# Mutational analysis of a minibinder against an Actinophytocola Roadblock/LAMTOR2 domain-containing protein

Target sequence: MSQPQDSEWPSPLPRRGSAEDGRWGGLPTARRRPSTQQIVEDALHSVSGQEANVSGMLLASTDGLVLAADTDAVHLDTVAAMAAAAASIGSQFTDQANVGEASASLFEGDSGHVAVFPVAPRVLLVVFGRKDTTMGLFNIAARNALFLLQQTINEQWALDTRQ

Starting binder sequence (72 residues): SEIEDFLKKLEKAVDKGDDDEAIDIMKDFVKKNKGKITKRQSFAILIEVMELLKDADDELYDEIMEVLSQLQ

Computed backbone of the complex, before any changes:
Amino acid sequence: MSQPQDSEWPSPLPRRGSAEDGRWGGLPTARRRPSTQQIVEDALHSVSGQEANVSGMLLASTDGLVLAADTDAVHLDTVAAMAAAAASIGSQFTDQANVGEASASLFEGDSGHVAVFPVAPRVLLVVFGRKDTTMGLFNIAARNALFLLQQTINEQWALDTRQ
Amino acid sequence: SEIEDFLKKLEKAVDKGDDDEAIDIMKDFVKKNKGKITKRQSFAILIEVMELLKDADDELYDEIMEVLSQLQ
């Protein structure tokens, strides 16, 4: 084989989904479309590796469903439900207190910290801190993790959508 | 917000199976907002659109994501 097909062609030829009238029943062809969960979990893993004071991250819907996770700890379904409740209360609190839109909820326990960030209209980011992190250091680390996640997803998306 | 309104319109078009409308909604949003979106906003739009389209056929997904890539 003198030419690998995958690496030598500028792009795959026309989309299989051009079933303009459903002549072929619109059955999906085999394509490399990573799920939303996989794209996001790759990015979460990358960011966790860059931020030493973050022990894990979870992306959840405002309905309390897990969308993606990179964490060893906790019952993920329960945490996602609690994050949704926290975001709802935080939104009501900031609204009633006239302090603008809720941007974060931070929780301090005797063995760690949790942050909940509304990152999209129906999406929340939960960040877990290491045990030996203070609230001040955790706050900085969690916000940096959010910033890095936003950069990483935009970069990974640019790579996926280019030639 | 304008982003929330856009996402609601897009969701309705996708839910109806009106692919042409979904594509037009995306094109109009990109035309209005190209070069005006922060990375935070782009992240939000990307995640929401990927979730909205998780069950869409590959043709619609590819077209929407290609138009969205022009938002930068």
């Amino acid at each position: 084989m003198s030419q690998p097909q995958d690496s030598e062609w500028p792009s795959p030829l026309p989309r299989r989904g051009s079933a303009e009238d459903g002549r072929w029943g619109g059955l999906p062809t085999a394509r490399r479309r990573p799920s939303t969960q996989q794209i996001v979990e790759d990015a979460l893993h990358s960011v966790s590796g860059q931020e030493a004071n973050v022990s894990g991250m979870l992306l959840a819907s405002t309905d309390g469903l897990v969308l993606a996770a990179d964490t060893d700890a906790v019952h993920l379904d329960t945490v996602a439900a609690m994050a949704a409740a926290a975001a709802s209360i935080g939104s009501q609190f900031t609204d009633q207190a006239n302090v603008g839109e809720a941007s974060a909820s931070l929780f301090e326990g005797d063995s760690g910290h949790v942050a909940v960030f509304p990152v999209a209209p129906r999406v929340l980011l939960v960040v877990f801190g290491r045990k030996d992190t203070t609230m001040g250091l955790f706050n900085i680390a969690a916000r940096n993790a959010l910033f890095l996640l936003q950069q990483t997803i935009n970069e990974q998306w640019a790579l996926d959508t280019r030639q | 917000s304008e982003i929330e309104d856009f996402l609601k319109k897009l969701e309705k078009a996708v839910d109806k199976g009106d692919d042409d409308e979904a594509i037009d909604i995306m094109k109009d949003f990109v035309k209005k907002n190209k070069g005006k979106i922060t990375k935070r906003q782009s992240f939000a739009i990307l995640i929401e659109v990927m979730e909205l389209l998780k069950d869409a056929d590959d043709e619609l997904y590819d077209e929407i994501m290609e138009v969205l890539s022009q938002l930068q």

The site on this Roadblock/LAMTOR2 protein combined hydrophobic strand residues (Leu59, Leu67, Val119, Val123), a loop carrying Pro121 and Arg122, and helical surfaces around Thr36 and from Leu149 to Thr161. The starting binder engaged it mainly through helix 3, with support from helices 1 and 4.

All structures and effects on binding were computational predictions, not measurements. Each design was made by mutating the best binder so far, termed the template, and was compared with it.

## 1. Position 43

Mutating phenylalanine 43 to tyrosine, in helix 3, was expected to reduce affinity greatly. The phenylalanine had rested against target Val119, Leu149, Gln150 and Ile153. The added hydroxyl may have fitted poorly in this starting arrangement, but the mutant could not be placed reliably on the target.

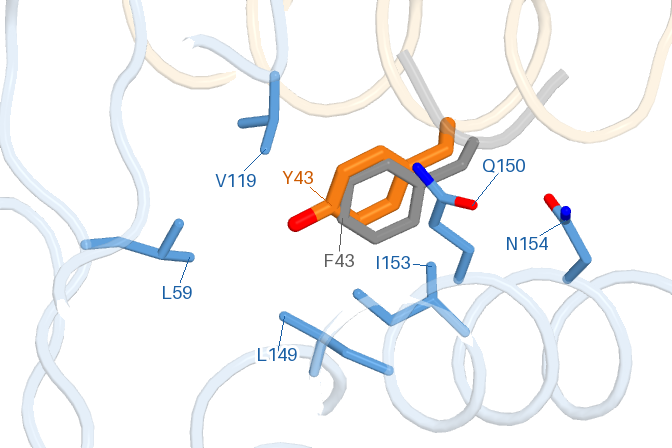
Phenylalanine 43 (gray, old) to tyrosine (orange, new), with target Val119, Leu149, Gln150 and Ile153 in blue. Here and below, any dashes link polar atoms that lie close in one sampled model; some don't hold up in repeat predictions, and the text doesn't count them.

## 2. Position 55

Changing aspartate 55 to glutamate left predicted affinity about the same. Neither side chain made a lasting target contact from this loop position, and the starting design remained the template.

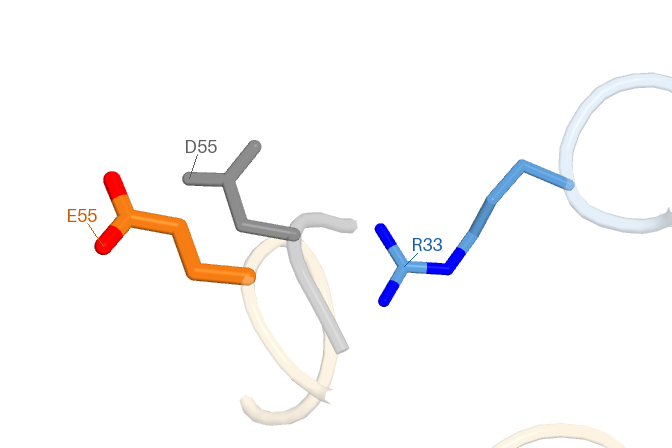
Aspartate 55 to glutamate, with target Arg33.

## 3. Position 51

Glutamate 51 to alanine, in helix 3, was expected to reduce affinity. Both residues touched target Leu67, and binder Leu68 gained contact with target Trp157, so the contacts did not explain the decline.

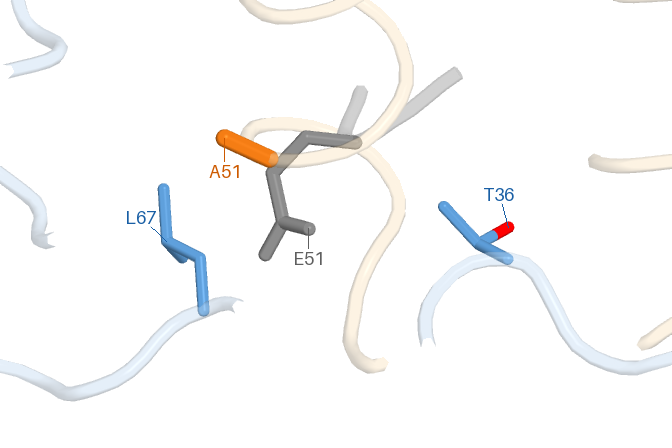
Glutamate 51 to alanine, with target Thr36 and Leu67.

## 4. Positions 39, 47 and 65

Together, lysine 39 to proline, isoleucine 47 to leucine and methionine 65 to aspartate were expected to enhance affinity, and this design became the template.

The binder shifted on the target. In helix 3, Pro39 kept the backbone hydrogen bond to target Asn154, while Leu47 reached target Val40, Leu59 and Val119 in addition to Val123. In helix 4, position 65 exchanged packing against target Trp157 for a hydrogen bond to Thr36. Fuller hydrophobic packing and the new polar bond may both have helped, but no mutation was tested alone.

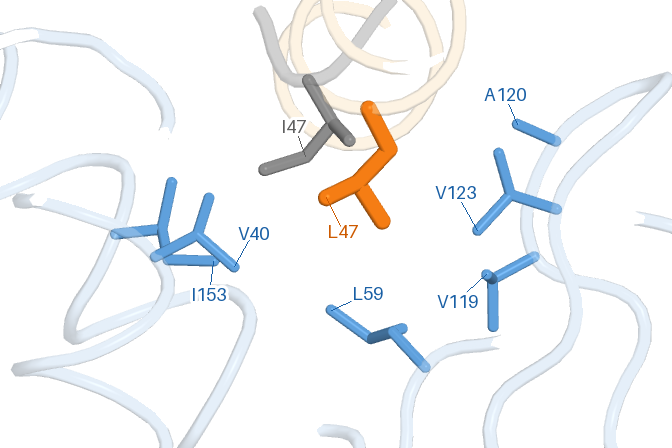
Isoleucine 47 to leucine, with target Val40, Leu59, Val119 and Val123.

## 5. Positions 43 and 51

Phenylalanine 43 to tyrosine and glutamate 51 to alanine, now combined, were expected to enhance affinity. Both were carried forward.

Binder Tyr43 kept the ring's target contacts except Leu146. Ala51 removed a negative charge that had lain near target Asp63 in the shifted pose. Binder Glu48 regained a salt bridge to target Arg122, and binder Lys54 bonded to the backbone of target Val66. Each mutation had been unfavorable alone in the starting design, suggesting that their value depended on the new pose or on each other.

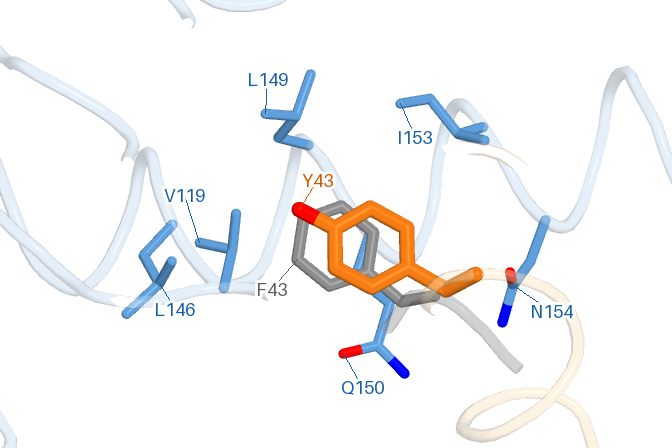
Phenylalanine 43 to tyrosine, with target Val119, Leu146, Leu149 and Ile153.

## 6. Positions 11, 43 and 52

This design combined glutamate 11 to lysine, tyrosine 43 to histidine and leucine 52 to isoleucine, and was expected to reduce affinity. In helix 1, Lys11 replaced a salt bridge to target Arg122 with a pairing of like charges. Binder Ile52 only grazed that arginine, against which the leucine had packed. Binder His43 hydrogen-bonded to target Asn154 but left Val119 and Leu149. Repulsion and lost packing were both plausible causes.

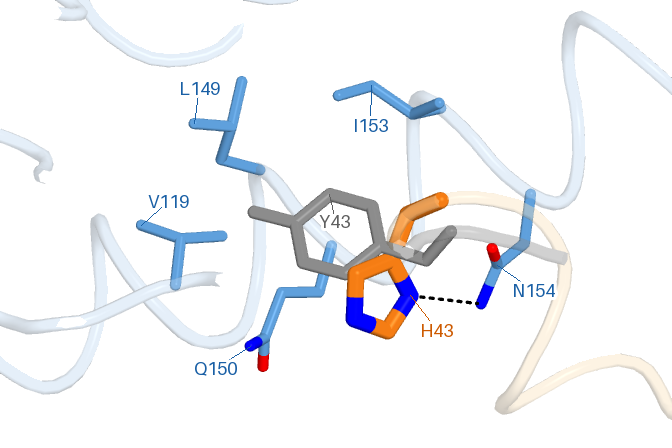
Tyrosine 43 to histidine, with target Val119, Leu149 and Asn154.

## 7. Positions 43 and 52

Tyrosine 43 to arginine with leucine 52 to valine was expected to reduce affinity sharply. Like histidine, Arg43 gave up target Val119 and Leu149 for a hydrogen bond to Asn154, and the shorter Val52 scarcely reached target Arg122. A charged, flexible side chain was probably a poor substitute for a ring on this largely hydrophobic patch, although the two effects were not separated.

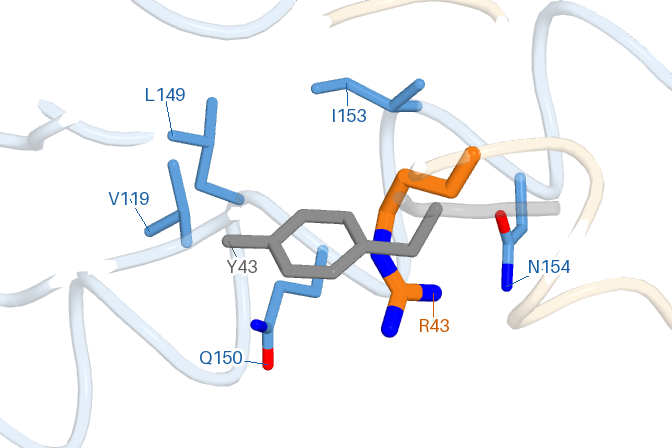
Tyrosine 43 to arginine, with target Val119, Leu149, Ile153 and Asn154.

## 8. Positions 48 and 65

With glutamate 48 to aspartate and aspartate 65 to phenylalanine, expected affinity was essentially unchanged, and the template was retained. In helix 3, Asp48 preserved both the salt bridge to target Arg122 and the hydrogen bond to its backbone. Binder Phe65 traded polar bonds with target Arg33 and Thr36 for packing against Thr36 and Trp157. Either both mutations were tolerated or their effects cancelled.

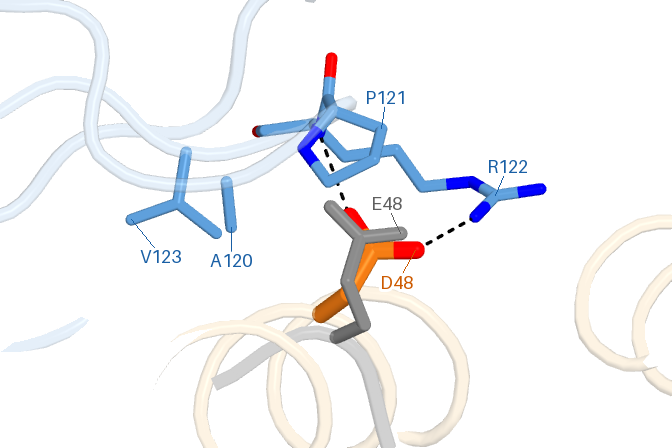
Glutamate 48 to aspartate, with target Ala120, Pro121 and Arg122.

## 9. Positions 48 and 72

Glutamate 48 to arginine, paired with glutamine 72 to glutamate, was expected to reduce affinity greatly. No dependable binding pose emerged. In the template, Glu48 had paired with target Arg122, and the terminal Gln72 had touched target Trp157 and Ala158. Charge reversal beside the arginine was a likely, though unisolated, cause.

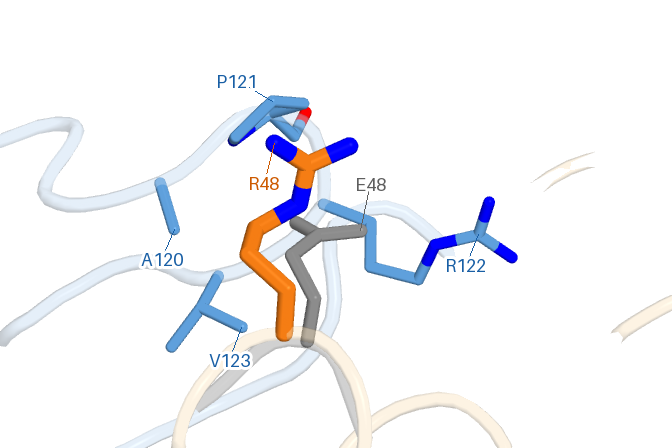
Glutamate 48 to arginine, overlaid on the template's pose, with target Ala120 through Val123.

## 10. Positions 40 and 65

Mutating arginine 40 to lysine and aspartate 65 to methionine was expected to reduce affinity. Position 40, in helix 3, stayed at the margin of the interface. Binder Met65 touched target Thr36 but lost the hydrogen bonds to it and the salt bridge to Arg33. Phenylalanine had also given up those bonds in design 8 without a net penalty, perhaps because it reached target Trp157 as well.

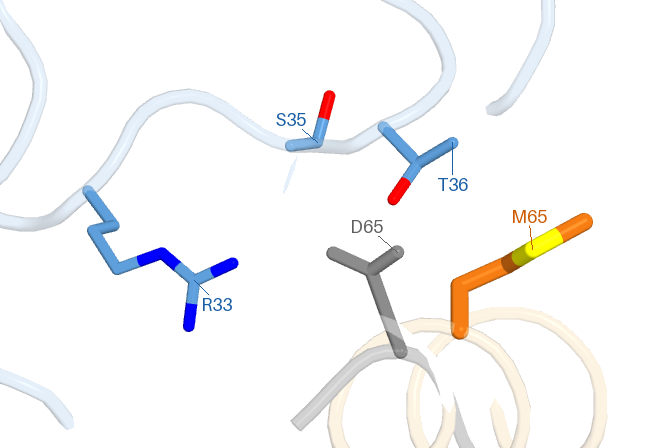
Aspartate 65 to methionine, with target Arg33, Ser35 and Thr36.

## 11. Positions 11 and 48

Glutamate 11 to glutamine and glutamate 48 to tyrosine were together expected to reduce affinity by a large margin. Both salt bridges to target Arg122 disappeared. Binder Gln11 still offered that arginine a hydrogen bond, but Tyr48 lost the bond to its backbone. Neutral side chains apparently could not replace the pair of acids.

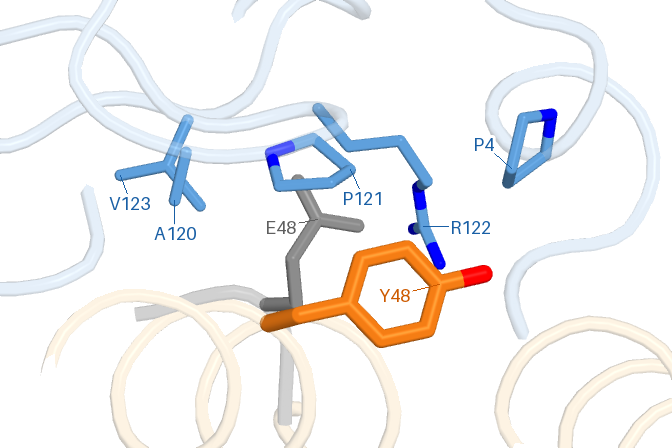
Glutamate 48 to tyrosine, with target Ala120, Pro121 and Arg122.

## 12. Positions 40, 54 and 66

A design carrying arginine 40 to tyrosine, lysine 54 to tyrosine and glutamate 66 to valine was expected to reduce affinity. Binder Tyr40 settled against target Gln150, and position 66 in helix 4 had no stable contact before or after. In the loop, Tyr54 kept target Leu65 but lost Leu67 and the hydrogen bond to the Val66 backbone, which may have outweighed the added packing.

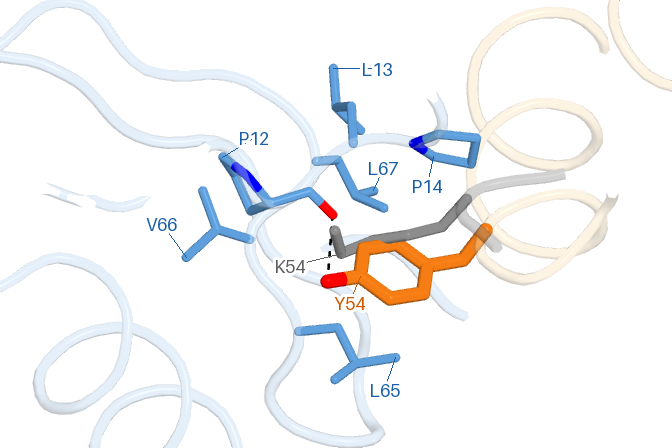
Lysine 54 to tyrosine, with target Leu65, Val66 and Leu67.

## 13. Positions 39, 43 and 51

Proline 39 to tyrosine, tyrosine 43 to glutamine and alanine 51 to phenylalanine were expected to reduce affinity severely. Binder Tyr39 still bonded to target Asn154, and Phe51 reached target Val40, Leu59, Leu67 and Val123. However, the pose moved: binder Met50 lost target Gln37 and Val40, and Gln43 exchanged all the ring's contacts for target Asn154. The bulky phenylalanine may have displaced helix 3 just as the helix lost its aromatic anchor at position 43.

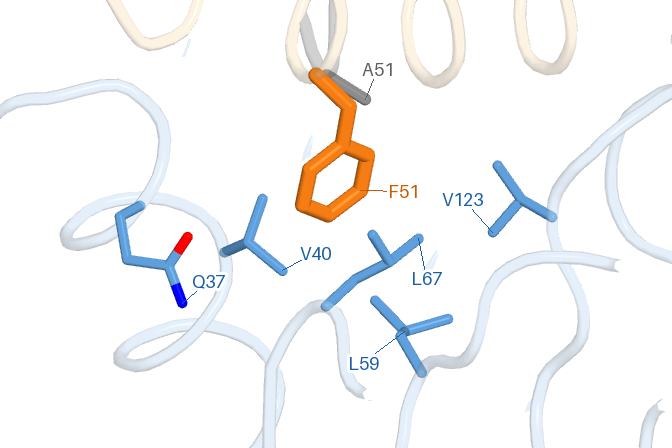
Alanine 51 to phenylalanine, with the template overlaid on the new pose beside target Val40, Leu59, Leu67 and Val123.

## 14. Positions 47, 54 and 68

Combining leucine 47 to isoleucine, lysine 54 to serine and leucine 68 to asparagine was expected to reduce affinity greatly. The original residues had contacted three parts of the target: Val119 and Val123, Leu65 through Leu67, and Trp157, respectively. All three may have been disturbed, but the modelled complex was too uncertain to tell.

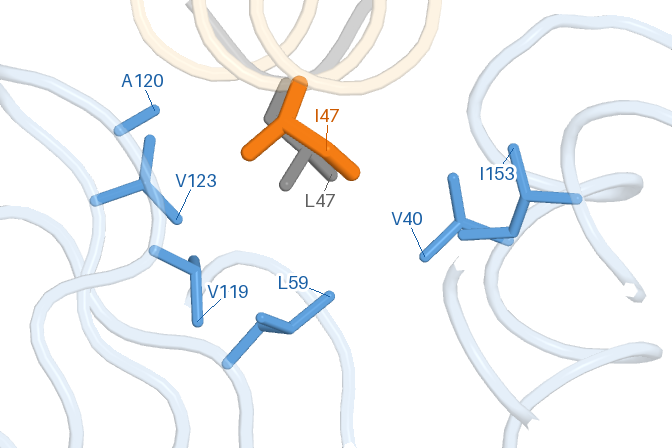
Leucine 47 to isoleucine, with target Val40, Leu59, Val119 and Val123.

## 15. Positions 62 and 68

In helix 4, aspartate 62 to tyrosine and leucine 68 to glycine were expected to reduce affinity. Binder Tyr62 replaced a salt bridge to target Arg31 with packing against Arg32 and Ser35, while Gly68 hardly reached target Trp157. Glycine may also have destabilized the helix.

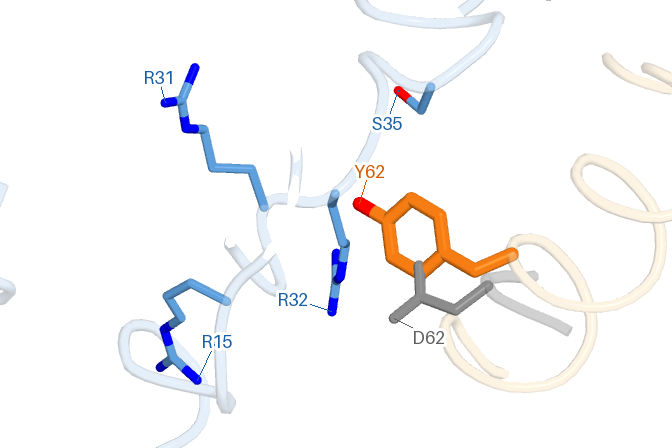
Aspartate 62 to tyrosine, with target Arg31, Arg32 and Ser35.

## 16. Position 68

On its own, leucine 68 to phenylalanine was expected to reduce affinity. Contact with target Trp157 persisted, but binder Met50 lost target Gln37, and binder Lys54 lost target Leu65 and Val66. The larger ring may have nudged other parts of the interface out of place.

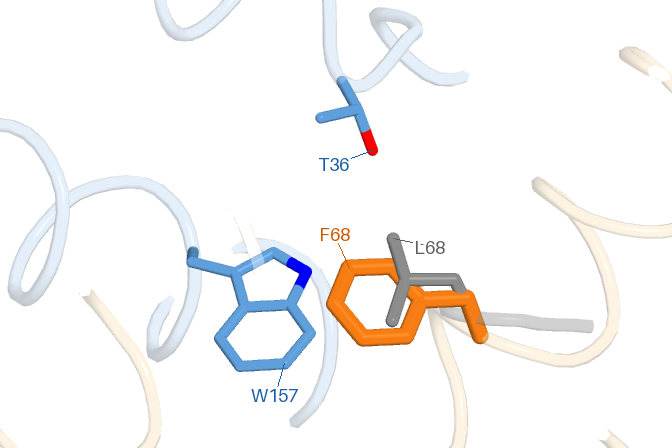
Leucine 68 to phenylalanine, with target Thr36 and Trp157.

## 17. Positions 48 and 54

Glutamate 48 to methionine with lysine 54 to glutamate was expected to reduce affinity sharply. Binder Met48 retained only target Pro121, losing both polar bonds to Arg122, and binder Glu54 retained only target Leu67. Removing polar anchors to two target loops at once probably accounted for the decline.

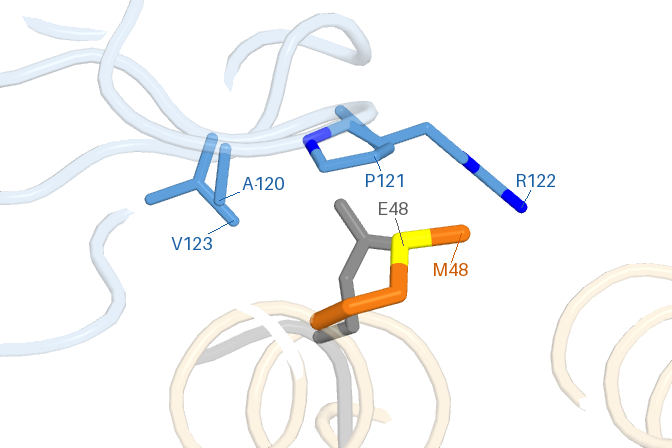
Glutamate 48 to methionine, with target Ala120 through Val123.

## 18. Position 55

Aspartate 55 to glutamate, repeated on the current template, was expected to enhance affinity and was kept. The longer side chain reached target Leu65, whereas aspartate had made no lasting contact, although binder Leu68 lost target Trp157. The same mutation had been neutral in design 2, so the intervening changes had probably brought this loop within reach.

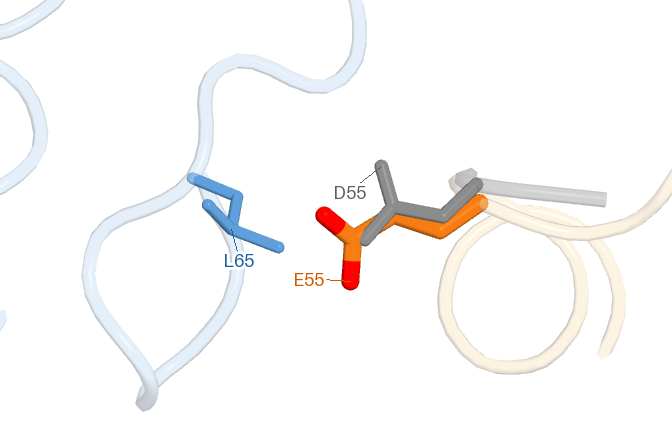
Aspartate 55 to glutamate, with target Leu65.

## Final design

Design 18 was the best overall, with predicted affinity far above that of the start. It carried Pro39, Leu47 and Asp65 from design 4, Tyr43 and Ala51 from design 5, and Glu55.

Final binder sequence: SEIEDFLKKLEKAVDKGDDDEAIDIMKDFVKKNKGKITPRQSYAILLEVMALLKEADDELYDEIDEVLSQLQ

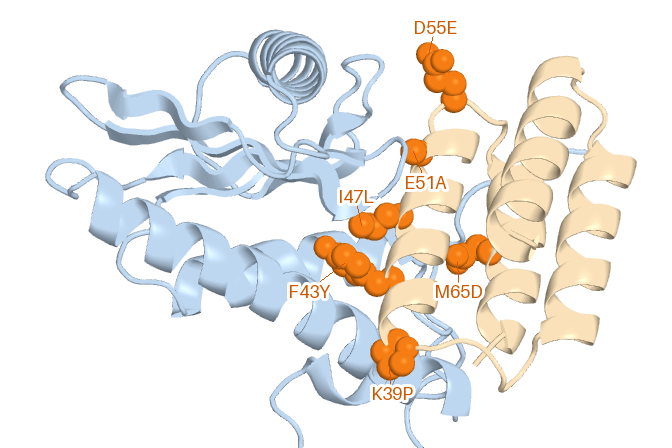
The final complex, with the target in pale blue, the binder in pale orange and side chains that differ from the start as orange spheres.

## What the predictions favored

The predictions favored a hydrophobic face on binder helix 3: an aromatic ring at 43 against target Leu149 and Ile153, leucine at 47 against target Val119 and Val123, and a small residue at 51 beside target Leu67. Acids at binder positions 11 and 48 paired with target Arg122, with aspartate apparently tolerated at 48.

Around this core, the favored binder placed Lys54 at the backbone of target Val66, Glu55 against target Leu65, and Asp65 at target Arg33 and Thr36, although phenylalanine remained a possible alternative at binder position 65.

The predictions disfavored designs with positive or neutral replacements for the acids facing target Arg122, with histidine, arginine or glutamine at binder position 43, without Lys54, or with substitutions for Leu52 or Leu68. Most of these preferences were inferred from combined mutations, and those at binder positions 43, 51 and 55 depended on the surrounding design.